Engineer: The target is a response regulator from Leptolyngbyales, possibly a single domain of it: MNREDAVLQSSAQGLVLSAEVNIAEVNIIDGQPLILTVDDQDDNRMLSALILEGLGCSYISACDGETALELSRFYQPALILLDITLPHLSGVEVLQKLRQNPETSKIPIIAVTAMAMAGDRERLLAVGFDDYVSKPYTIEELEARIQHNLNSSSAPALC

The starting design is an 82-residue minibinder: SLEEEREERRIRRIINGSLKLIDDIIEKLKELPDKEKAEEYYKEVEEIYEELIEKMNDPGATLEDFFELYIKLILIEIRLEQ

Predicted complex (target, then binder):
């Protein structure tokens, strides 16, 4: 199944994606939790995609915050990996919009940040992120954060 | 086997991504005003590139080996953006 087929099948579930949706990559595996990754840099999206493929997870990647909002509503991911430094609509702004919408307000959101300084964790959690990870992350680091946050929701365990 | 073919595709993908990232970093280093700092980064990238070539020629190299190199390149890119 190619990327276009996956998107079209999902839209048949009663939701229509806008024409401006910028999906970078899609990998849907039946019965696996769907992870949405959001990062404007190709290199970071490739890192997460390869890790998630190796873990056997379903994933969709978005290049910008507005696409992330549309995909979150449409696909209802089990978890979002959200880069805090995005052009235009920042990761904190994306978080705020997701929390304001009842359809997406309960989705676990892991902040992805370039450097964790003293107090950054507390600040990220205070604004509403459920967890954080420093980039670049290792396979072990990403898996642990995903599993921890999937266990705190009703989504199935990490594949 | 199909499993080996899938791993080969992932390895090829990360090798190609690493080479592209190396090119991108080198272009950024040309624009860095601090020439001594740029030279330090250039040496670091050169060592990673040499290791990448070595792993490409190593039949025992694993996907994890290429992940390590790719992660090092992303870390350099992050430091350059600061």
């Amino acid at each position: 199944m190619n990327r276009e087929d996956a998107v079209l099948q999902s839209s048949a579930q009663g939701l229509v994606l806008s024409a401006e949706v910028n999906i970078a990559e899609v990998n849907i595996i039946d019965g696996q939790p769907l992870i949405l990754t959001v990062d404007d840099q190709d290199d970071n999206r490739m890192l997460s995609a390869l890790i998630l493929e190796g873990l056997g997870c379903s994933y969709i990647s978005a290049c910008d915050g507005e696409t992330a909002l549309e995909l979150s509503r449409f696909y209802q991911p089990a978890l979002i990996l959200l880069d805090i430094t995005l052009p235009h609509l920042s990761g904190v702004e994306v978080l705020q919009k997701l929390r304001q919408n009842p359809e997406t307000s309960k989705i676990p959101i892991i902040a992805v940040t370039a450097m964790a300084m003293a107090g950054d964790r507390e600040r990220l959690l205070a604004v509403g992120f459920d967890d954080y990870v420093s980039k670049p992350y290792t396979i072990e680091e990403l898996e642990a954060r995903i599993q921890h946050n999937l266990n705190s929701s009703s989504a199935p365990a990490l594949c | 086997s199909l499993e080996e073919e899938r791993e080969e595709r992932r390895i090829r993908r990360i090798i190609n991504g690493s080479l592209k990232l190396i090119d991108d970093i080198i272009e950024k280093l040309k624009e860095l005003p601090d020439k001594e700092k740029a030279e330090e980064y250039y040496k670091e990238v050169e060592e990673i590139y040499e290791e990448l070539i070595e792993k490409m020629n190593d039949p025992g190299a694993t996907l994890e080996d290429f992940f390590e190199l790719y992660i090092k390149l992303i870390l350099i890119e992050i430091r350059l953006e600061q």

How does it sit on the target?

Analyst: The prediction cannot place it reliably, so it has no contacts to describe. All structures and outcomes here are computed, with each effect judged by a modelled interface score and none confirmed by experiment. Each design makes swaps in the reference, the best binder so far.

Engineer: What does R13Q/E81Q do, in helices 1 and 3?

Analyst: It is predicted to be deleterious, so the starting design remains the reference. Two charged side chains become neutral amides, but neither version settles on the target, leaving no contacts to explain the decline.

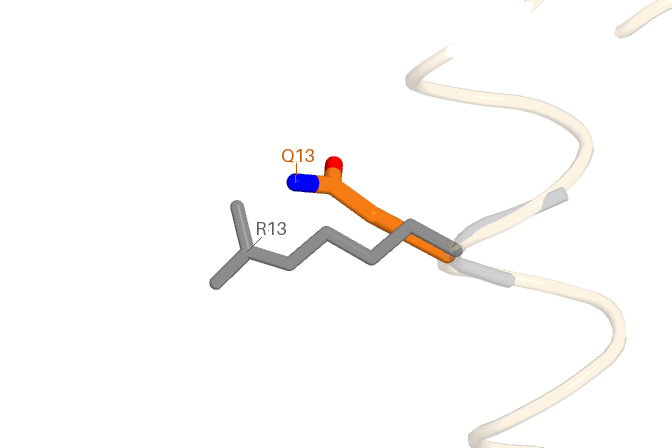
R13Q, with the old binder overlaid on the new pose and no target residue near enough to draw; close-ups show old side chains in gray, new ones in orange and target residues in blue. These views use one predicted model apiece and draw its polar contacts as dashes; the text counts only contacts that most of the models share.

Engineer: How about I14P/L75I, in the same helices?

Analyst: That design is inferior by the score and is dropped. Its placement is still uncertain. Proline lacks the backbone NH that a helix uses for hydrogen bonding, so it may distort helix 1, though either swap could be responsible.

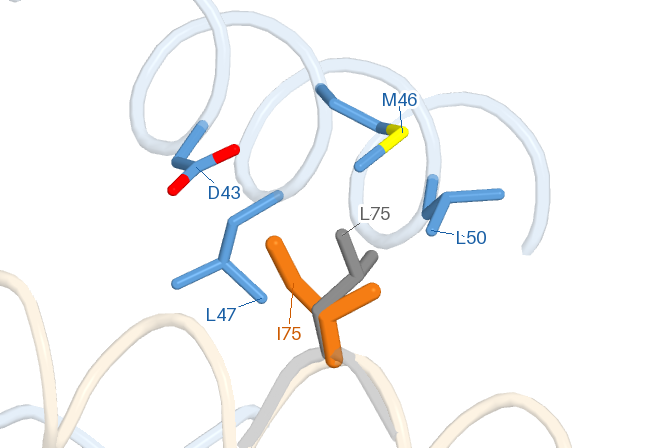
L75I, with the old binder overlaid on the new pose, beside target Asp43, Met46, Leu47 and Leu50.

Engineer: And L21Y/F67E?

Analyst: It is expected to be a weaker binder, and the reference stands. Helix 1 gains an aromatic ring while helix 3 trades one for a negative charge. Without a dependable pose before or after, the cause stays open.

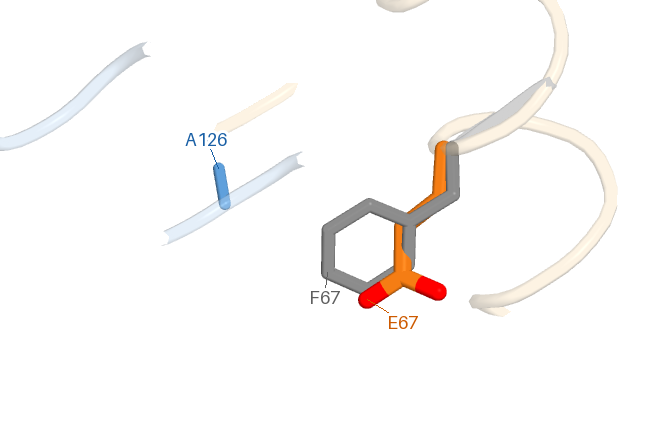
F67E, with the old binder overlaid on the new pose, beside target Ala126.

Engineer: What happens with R13A/Y70H?

Analyst: The pair is predicted to be deleterious and is not kept. It removes a positive charge from helix 1 and puts a smaller, more polar ring on helix 3. The binder still finds no definite site.

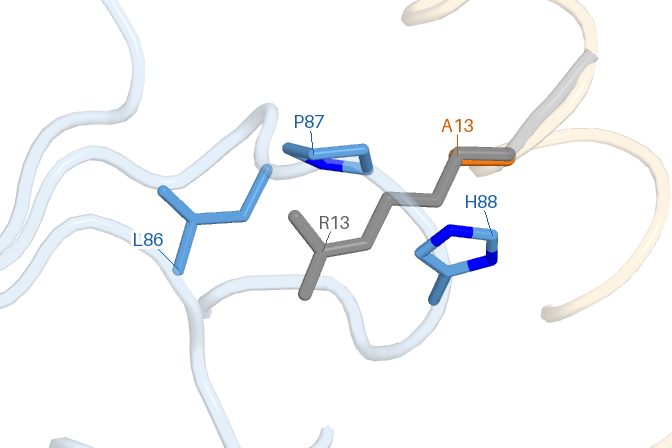
R13A, with the old binder overlaid on the new pose, near target Leu86, Pro87 and His88.

Engineer: What about I14L/I74L, in helices 1 and 3?

Analyst: This is predicted to stabilize the complex and becomes the reference. A credible pose now emerges: binder Leu14 rests on target Leu50, and binder Leu74 lies against target Asp43, Leu47 and Pro136. Leucine branches farther from the backbone than isoleucine and suits helices better, which may help it fit this largely nonpolar surface. Neither swap can be credited alone.

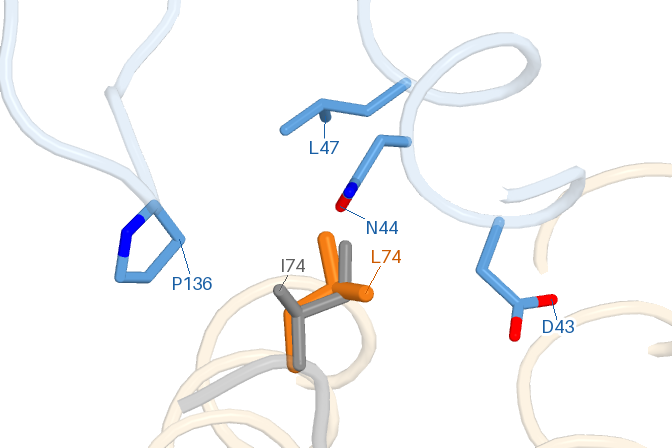
I74L with target Asp43, Asn44, Leu47 and Pro136.

Engineer: From there, how does R10H/K20Y fare in helix 1?

Analyst: It is far inferior by the score and is discarded. In the reference, binder Arg10 lies along target Leu50 and Glu53, and binder Lys20 forms a salt bridge with target Asp43. After the swaps, the pose is no longer reliable. Rings may be poor substitutes for flexible, positive side chains beside these acids.

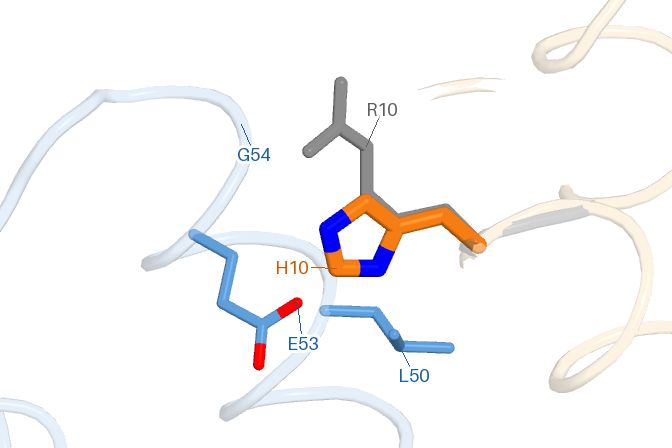
R10H, overlaid on the earlier design's pose, with target Leu50, Glu53 and Gly54.

Engineer: What does L75I do by itself in helix 3?

Analyst: It is predicted to destabilize the complex, so leucine stays. Both side chains touch target Pro136, but neighbouring binder Leu74 loses its contact with target Asp43. Branching close to the backbone may shift how this part of the helix sits.

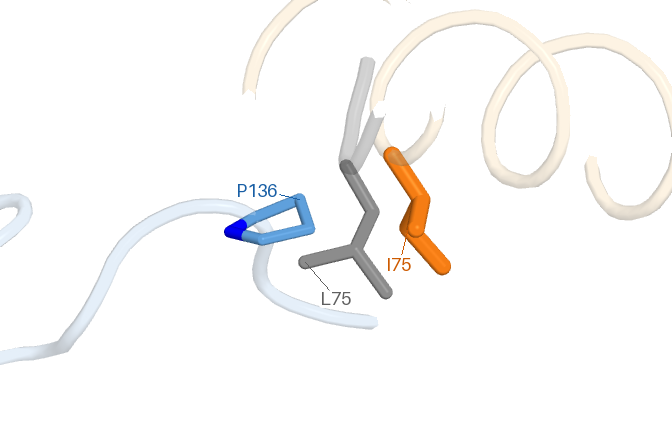
L75I beside target Pro136.

Engineer: And R13K/L75A/I78Q?

Analyst: Together they are predicted to be beneficial, and all three carry forward. In helix 1, binder Lys13 keeps arginine's contact with target Leu50, though here it lacks the salt bridge to target Glu25. In helix 3, binder Ala75 still touches target Pro136. Where binder Ile78 leans on target Lys135 and Pro136, Gln78 meets target Ala114 and hydrogen bonds to the Lys135 backbone. An amide plausibly suits that exposed loop backbone, but its contribution is not isolated.

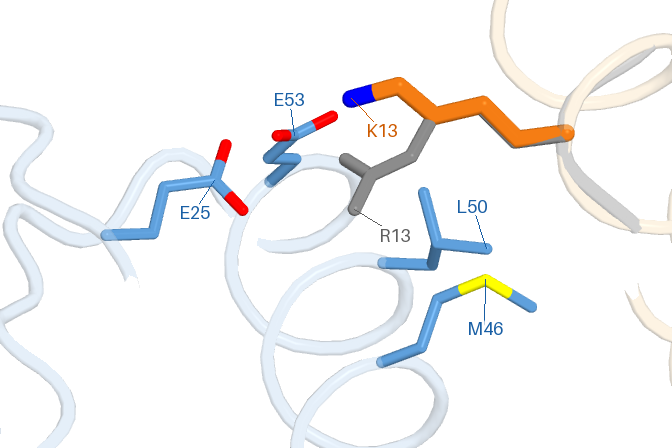
R13K with target Glu25, Met46, Leu50 and Glu53.

Engineer: What comes of Y70R/L74S/Q78M, all in helix 3?

Analyst: The design is expected to be a much weaker binder and is set aside. In the reference, binder Tyr70 covers target Asp43, Met46 and Leu47 and hydrogen bonds to the Asp43 backbone. Binder Leu74 also meets Asp43 and Leu47, while binder Gln78 bonds to the target's Lys135 backbone. The variant has no trustworthy placement, probably because it gives up nonpolar packing and backbone bonds together.

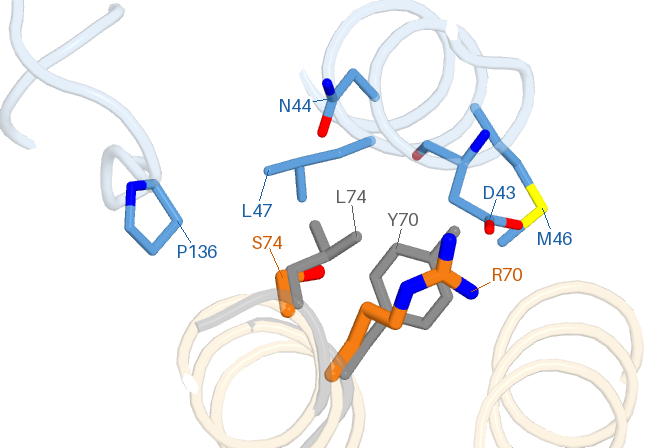
Y70R/L74S, overlaid on the earlier design's pose, with target Asp43, Asn44, Met46, Leu47 and Pro136.

Engineer: How does E77K, a charge reversal in helix 3, compare?

Analyst: It is superior by the score and becomes the reference. Binder Glu77 puts a negative charge near target Asp43, whereas Lys77 forms a salt bridge with it. Binder Lys20 loses its own bridge to that aspartate, and binder Asp24 no longer sits close to it. The gain belongs to this one swap and likely reflects less repulsion around target Asp43.

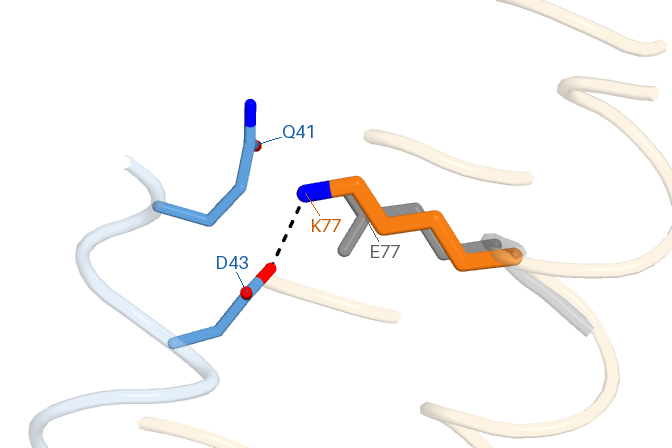
E77K with target Gln41 and Asp43.

Engineer: What about I25L/Y49E, in helices 1 and 2?

Analyst: The pair is predicted to be beneficial and is retained. Neither position has a consistent target contact before or after, although binder Lys77 now also rests against target Asp43. The effect may be indirect, through the arrangement of the binder's helices, but the contacts do not establish that.

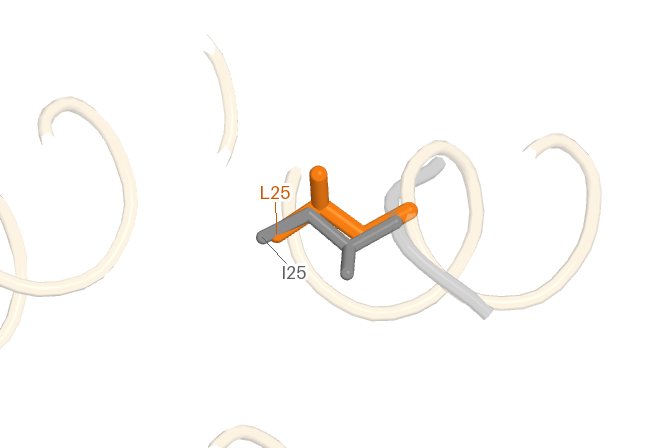
I25L, with no target residue near enough to draw.

Engineer: What is the effect of R10K/L74P/A75M?

Analyst: It is predicted to destabilize the complex severely, and the reference holds. The swaps replace binder Arg10, against target Leu50 and Glu53; binder Leu74, against target Asp43, Leu47 and Pro136; and binder Ala75, also against Pro136. No clear pose survives. Proline within helix 3 is a likely culprit, though the other swaps may contribute.

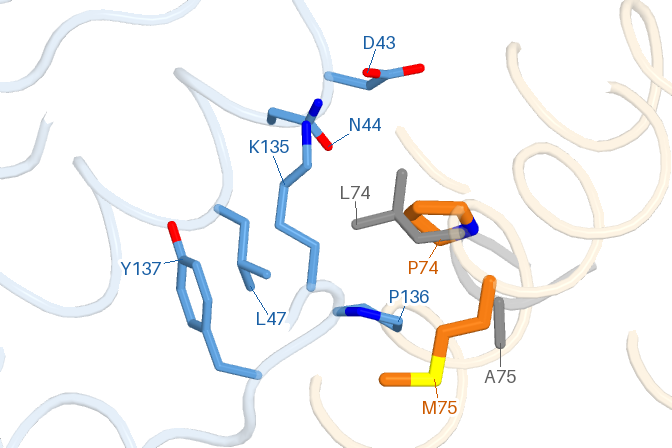
L74P/A75M, overlaid on the earlier design's pose, with target Asp43, Asn44, Leu47, Lys135, Pro136 and Tyr137.

Engineer: And Q78E, near the end of helix 3?

Analyst: That swap is predicted to be neutral, so glutamine stays. Binder Glu78 still touches target Lys135 and gains a salt bridge to it, but gives up the backbone hydrogen bond and the contact with target Ala114. The gain and losses appear to balance.

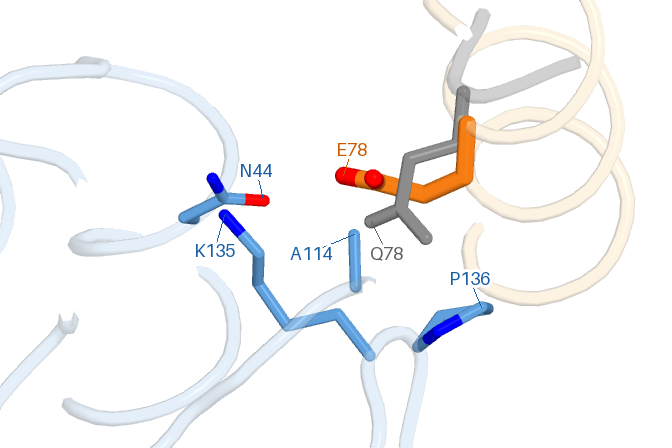
Q78E with target Asn44, Ala114, Lys135 and Pro136.

Engineer: How does R10K/I71M do?

Analyst: It is far inferior by the score and is not adopted. Binder Lys10 touches target Leu50 and Glu53, as arginine does. In helix 3, binder Ile71 spans target Leu47 and Pro136, but Met71 keeps only Leu47, and binder Gln78 loses its bond to the target's Lys135 backbone. This suggests a looser hold on that loop, without excluding a cost from R10K.

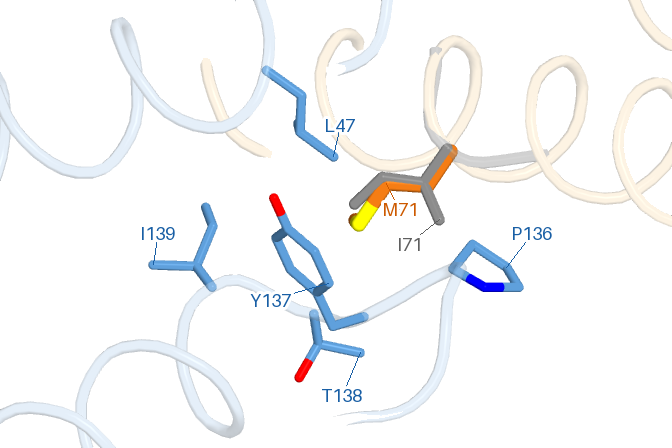
I71M with target Leu47, Pro136, Tyr137, Thr138 and Ile139.

Engineer: What does Y70N do in helix 3?

Analyst: It is predicted to be strongly deleterious, so tyrosine stays. Binder Asn70 only grazes target Met46 and Leu47, and loses tyrosine's packing and backbone hydrogen bond with target Asp43. Binder Leu21 also parts from that aspartate. Asparagine can form hydrogen bonds, but seems too short and polar to replace a ring that both covers the patch and carries a hydroxyl.

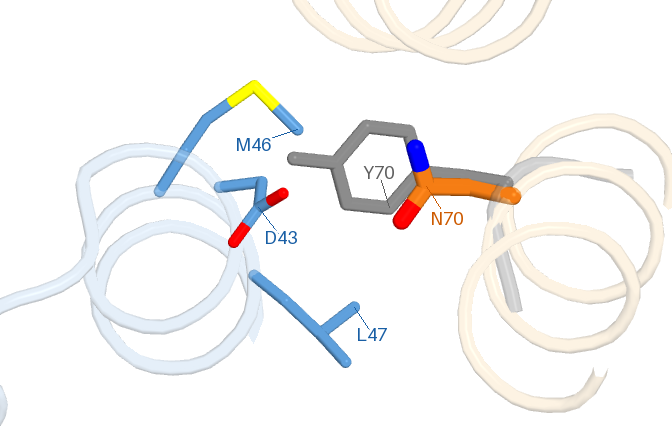
Y70N with target Asp43, Met46 and Leu47.

Engineer: How about R9A/L74P, in helices 1 and 3?

Analyst: This design is expected to be a far weaker binder and is dropped. Its position on the target becomes uncertain. Alanine cannot make binder Arg9's salt bridge to target Glu53, and proline may bend the helix where binder Leu74 meets target Asp43, Leu47 and Pro136. Both designs containing L74P lose their pose, though neither tests it alone.

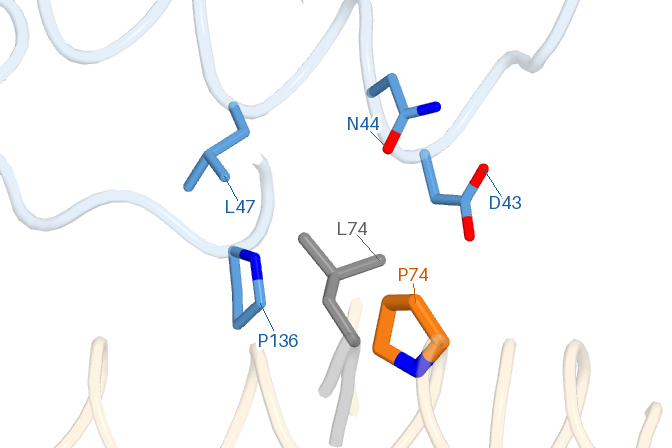
L74P, overlaid on the earlier design's pose, with target Asp43, Asn44, Leu47 and Pro136.

Engineer: What happens with F67Y/Y70E in helix 3?

Analyst: It is predicted to destabilize the complex greatly, leaving the reference unchanged. Binder Phe67 nestles among target Leu47, Leu50, Ile51 and Ile139. Tyr67 loses Leu50 but adds target Thr138 and a hydrogen bond to the target's Tyr137 backbone. Binder Glu70 retains only target Leu47 from tyrosine's contacts and brings a negative charge near target Asp43.

Other contacts shift too. Binder Leu14 and Leu63 gain target Met46 and Leu50, respectively, while binder Arg10, Lys13 and Ile71 lose target Glu53, Leu50 and Leu47, in that order. Given Y70N, losing binder Tyr70 probably explains much of the decline.

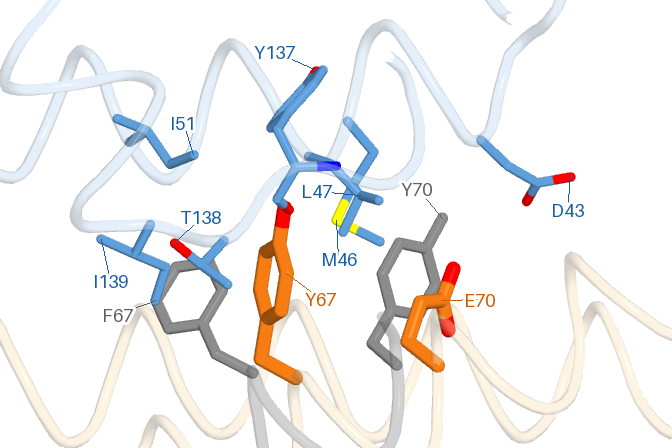
F67Y/Y70E with target Asp43, Met46, Leu47, Ile51, Tyr137, Thr138 and Ile139.

Engineer: And K13M, in helix 1?

Analyst: It is inferior by the score, so lysine stays. In the current reference, binder Lys13 touches target Leu50 and does form a salt bridge with target Glu25. Methionine keeps Leu50 and adds target Met46, but that packing apparently fails to repay the lost charge pair.

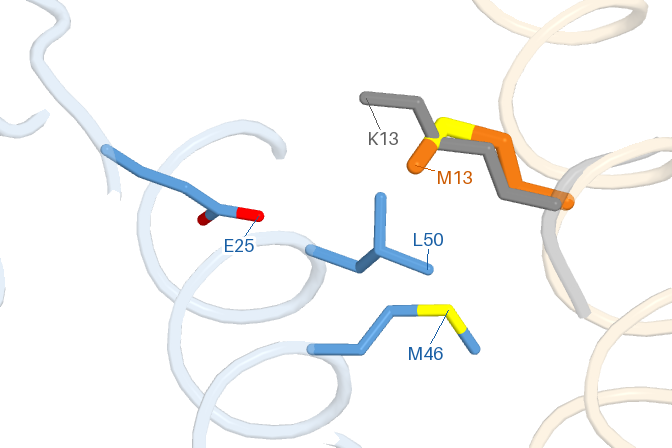
K13M with target Glu25, Met46 and Leu50.

Engineer: Which design is best overall?

Analyst: The one carrying R13K/I14L/I25L/Y49E/I74L/L75A/E77K/I78Q. It is far superior to the start by the score, and its interface is predicted with confidence.

Its sequence is: SLEEEREERRIRKLINGSLKLIDDLIEKLKELPDKEKAEEYYKEVEEIEEELIEKMNDPGATLEDFFELYIKLLAIKQRLEQ

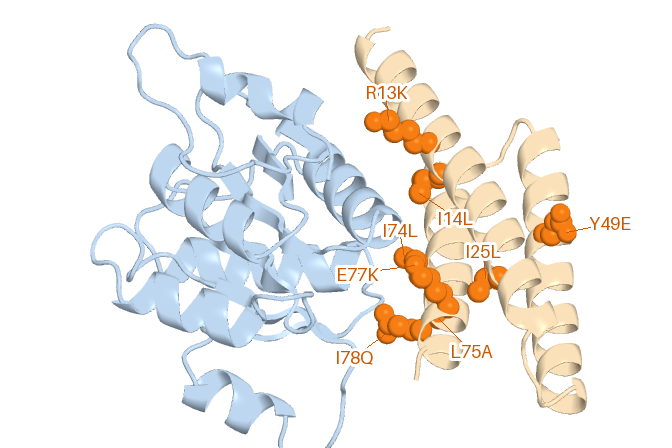
The whole final complex, with the target in pale blue, the binder in pale orange and side chains that differ from the start as orange spheres.

Engineer: So what does this target want from a binder?

Analyst: The predictions favor nonpolar coverage of target Met46, Leu47, Leu50, Ile51, Pro136 and Ile139. The binder supplies it with aromatic Phe67 and Tyr70 and aliphatic Leu14, Ile71 and Leu74, while a small alanine suffices at 75. Tyr70 has the clearest individual support, and it also hydrogen bonds to the target's backbone.

Around that patch, they favor positive side chains facing acids: binder Arg9 and Arg10 by target Glu53, binder Lys13 by target Glu25, and binder Lys77 by target Asp43, with a further hydrogen bond to target Gln41. Binder Gln78 and Gln82 bond to the target's backbone at Lys135 and Ala114, respectively, and glutamate serves about equally at 78. Binder Glu64 remains near the like-charged target Glu140, at an untested cost.

On the binder, the predictions argue against a short polar residue at 70, an acid at 77, isoleucine at 75 and methionine at 13. Less directly, because the evidence comes from combined swaps, they also disfavor replacing Arg10, methionine at 71 and proline within the contacting helices.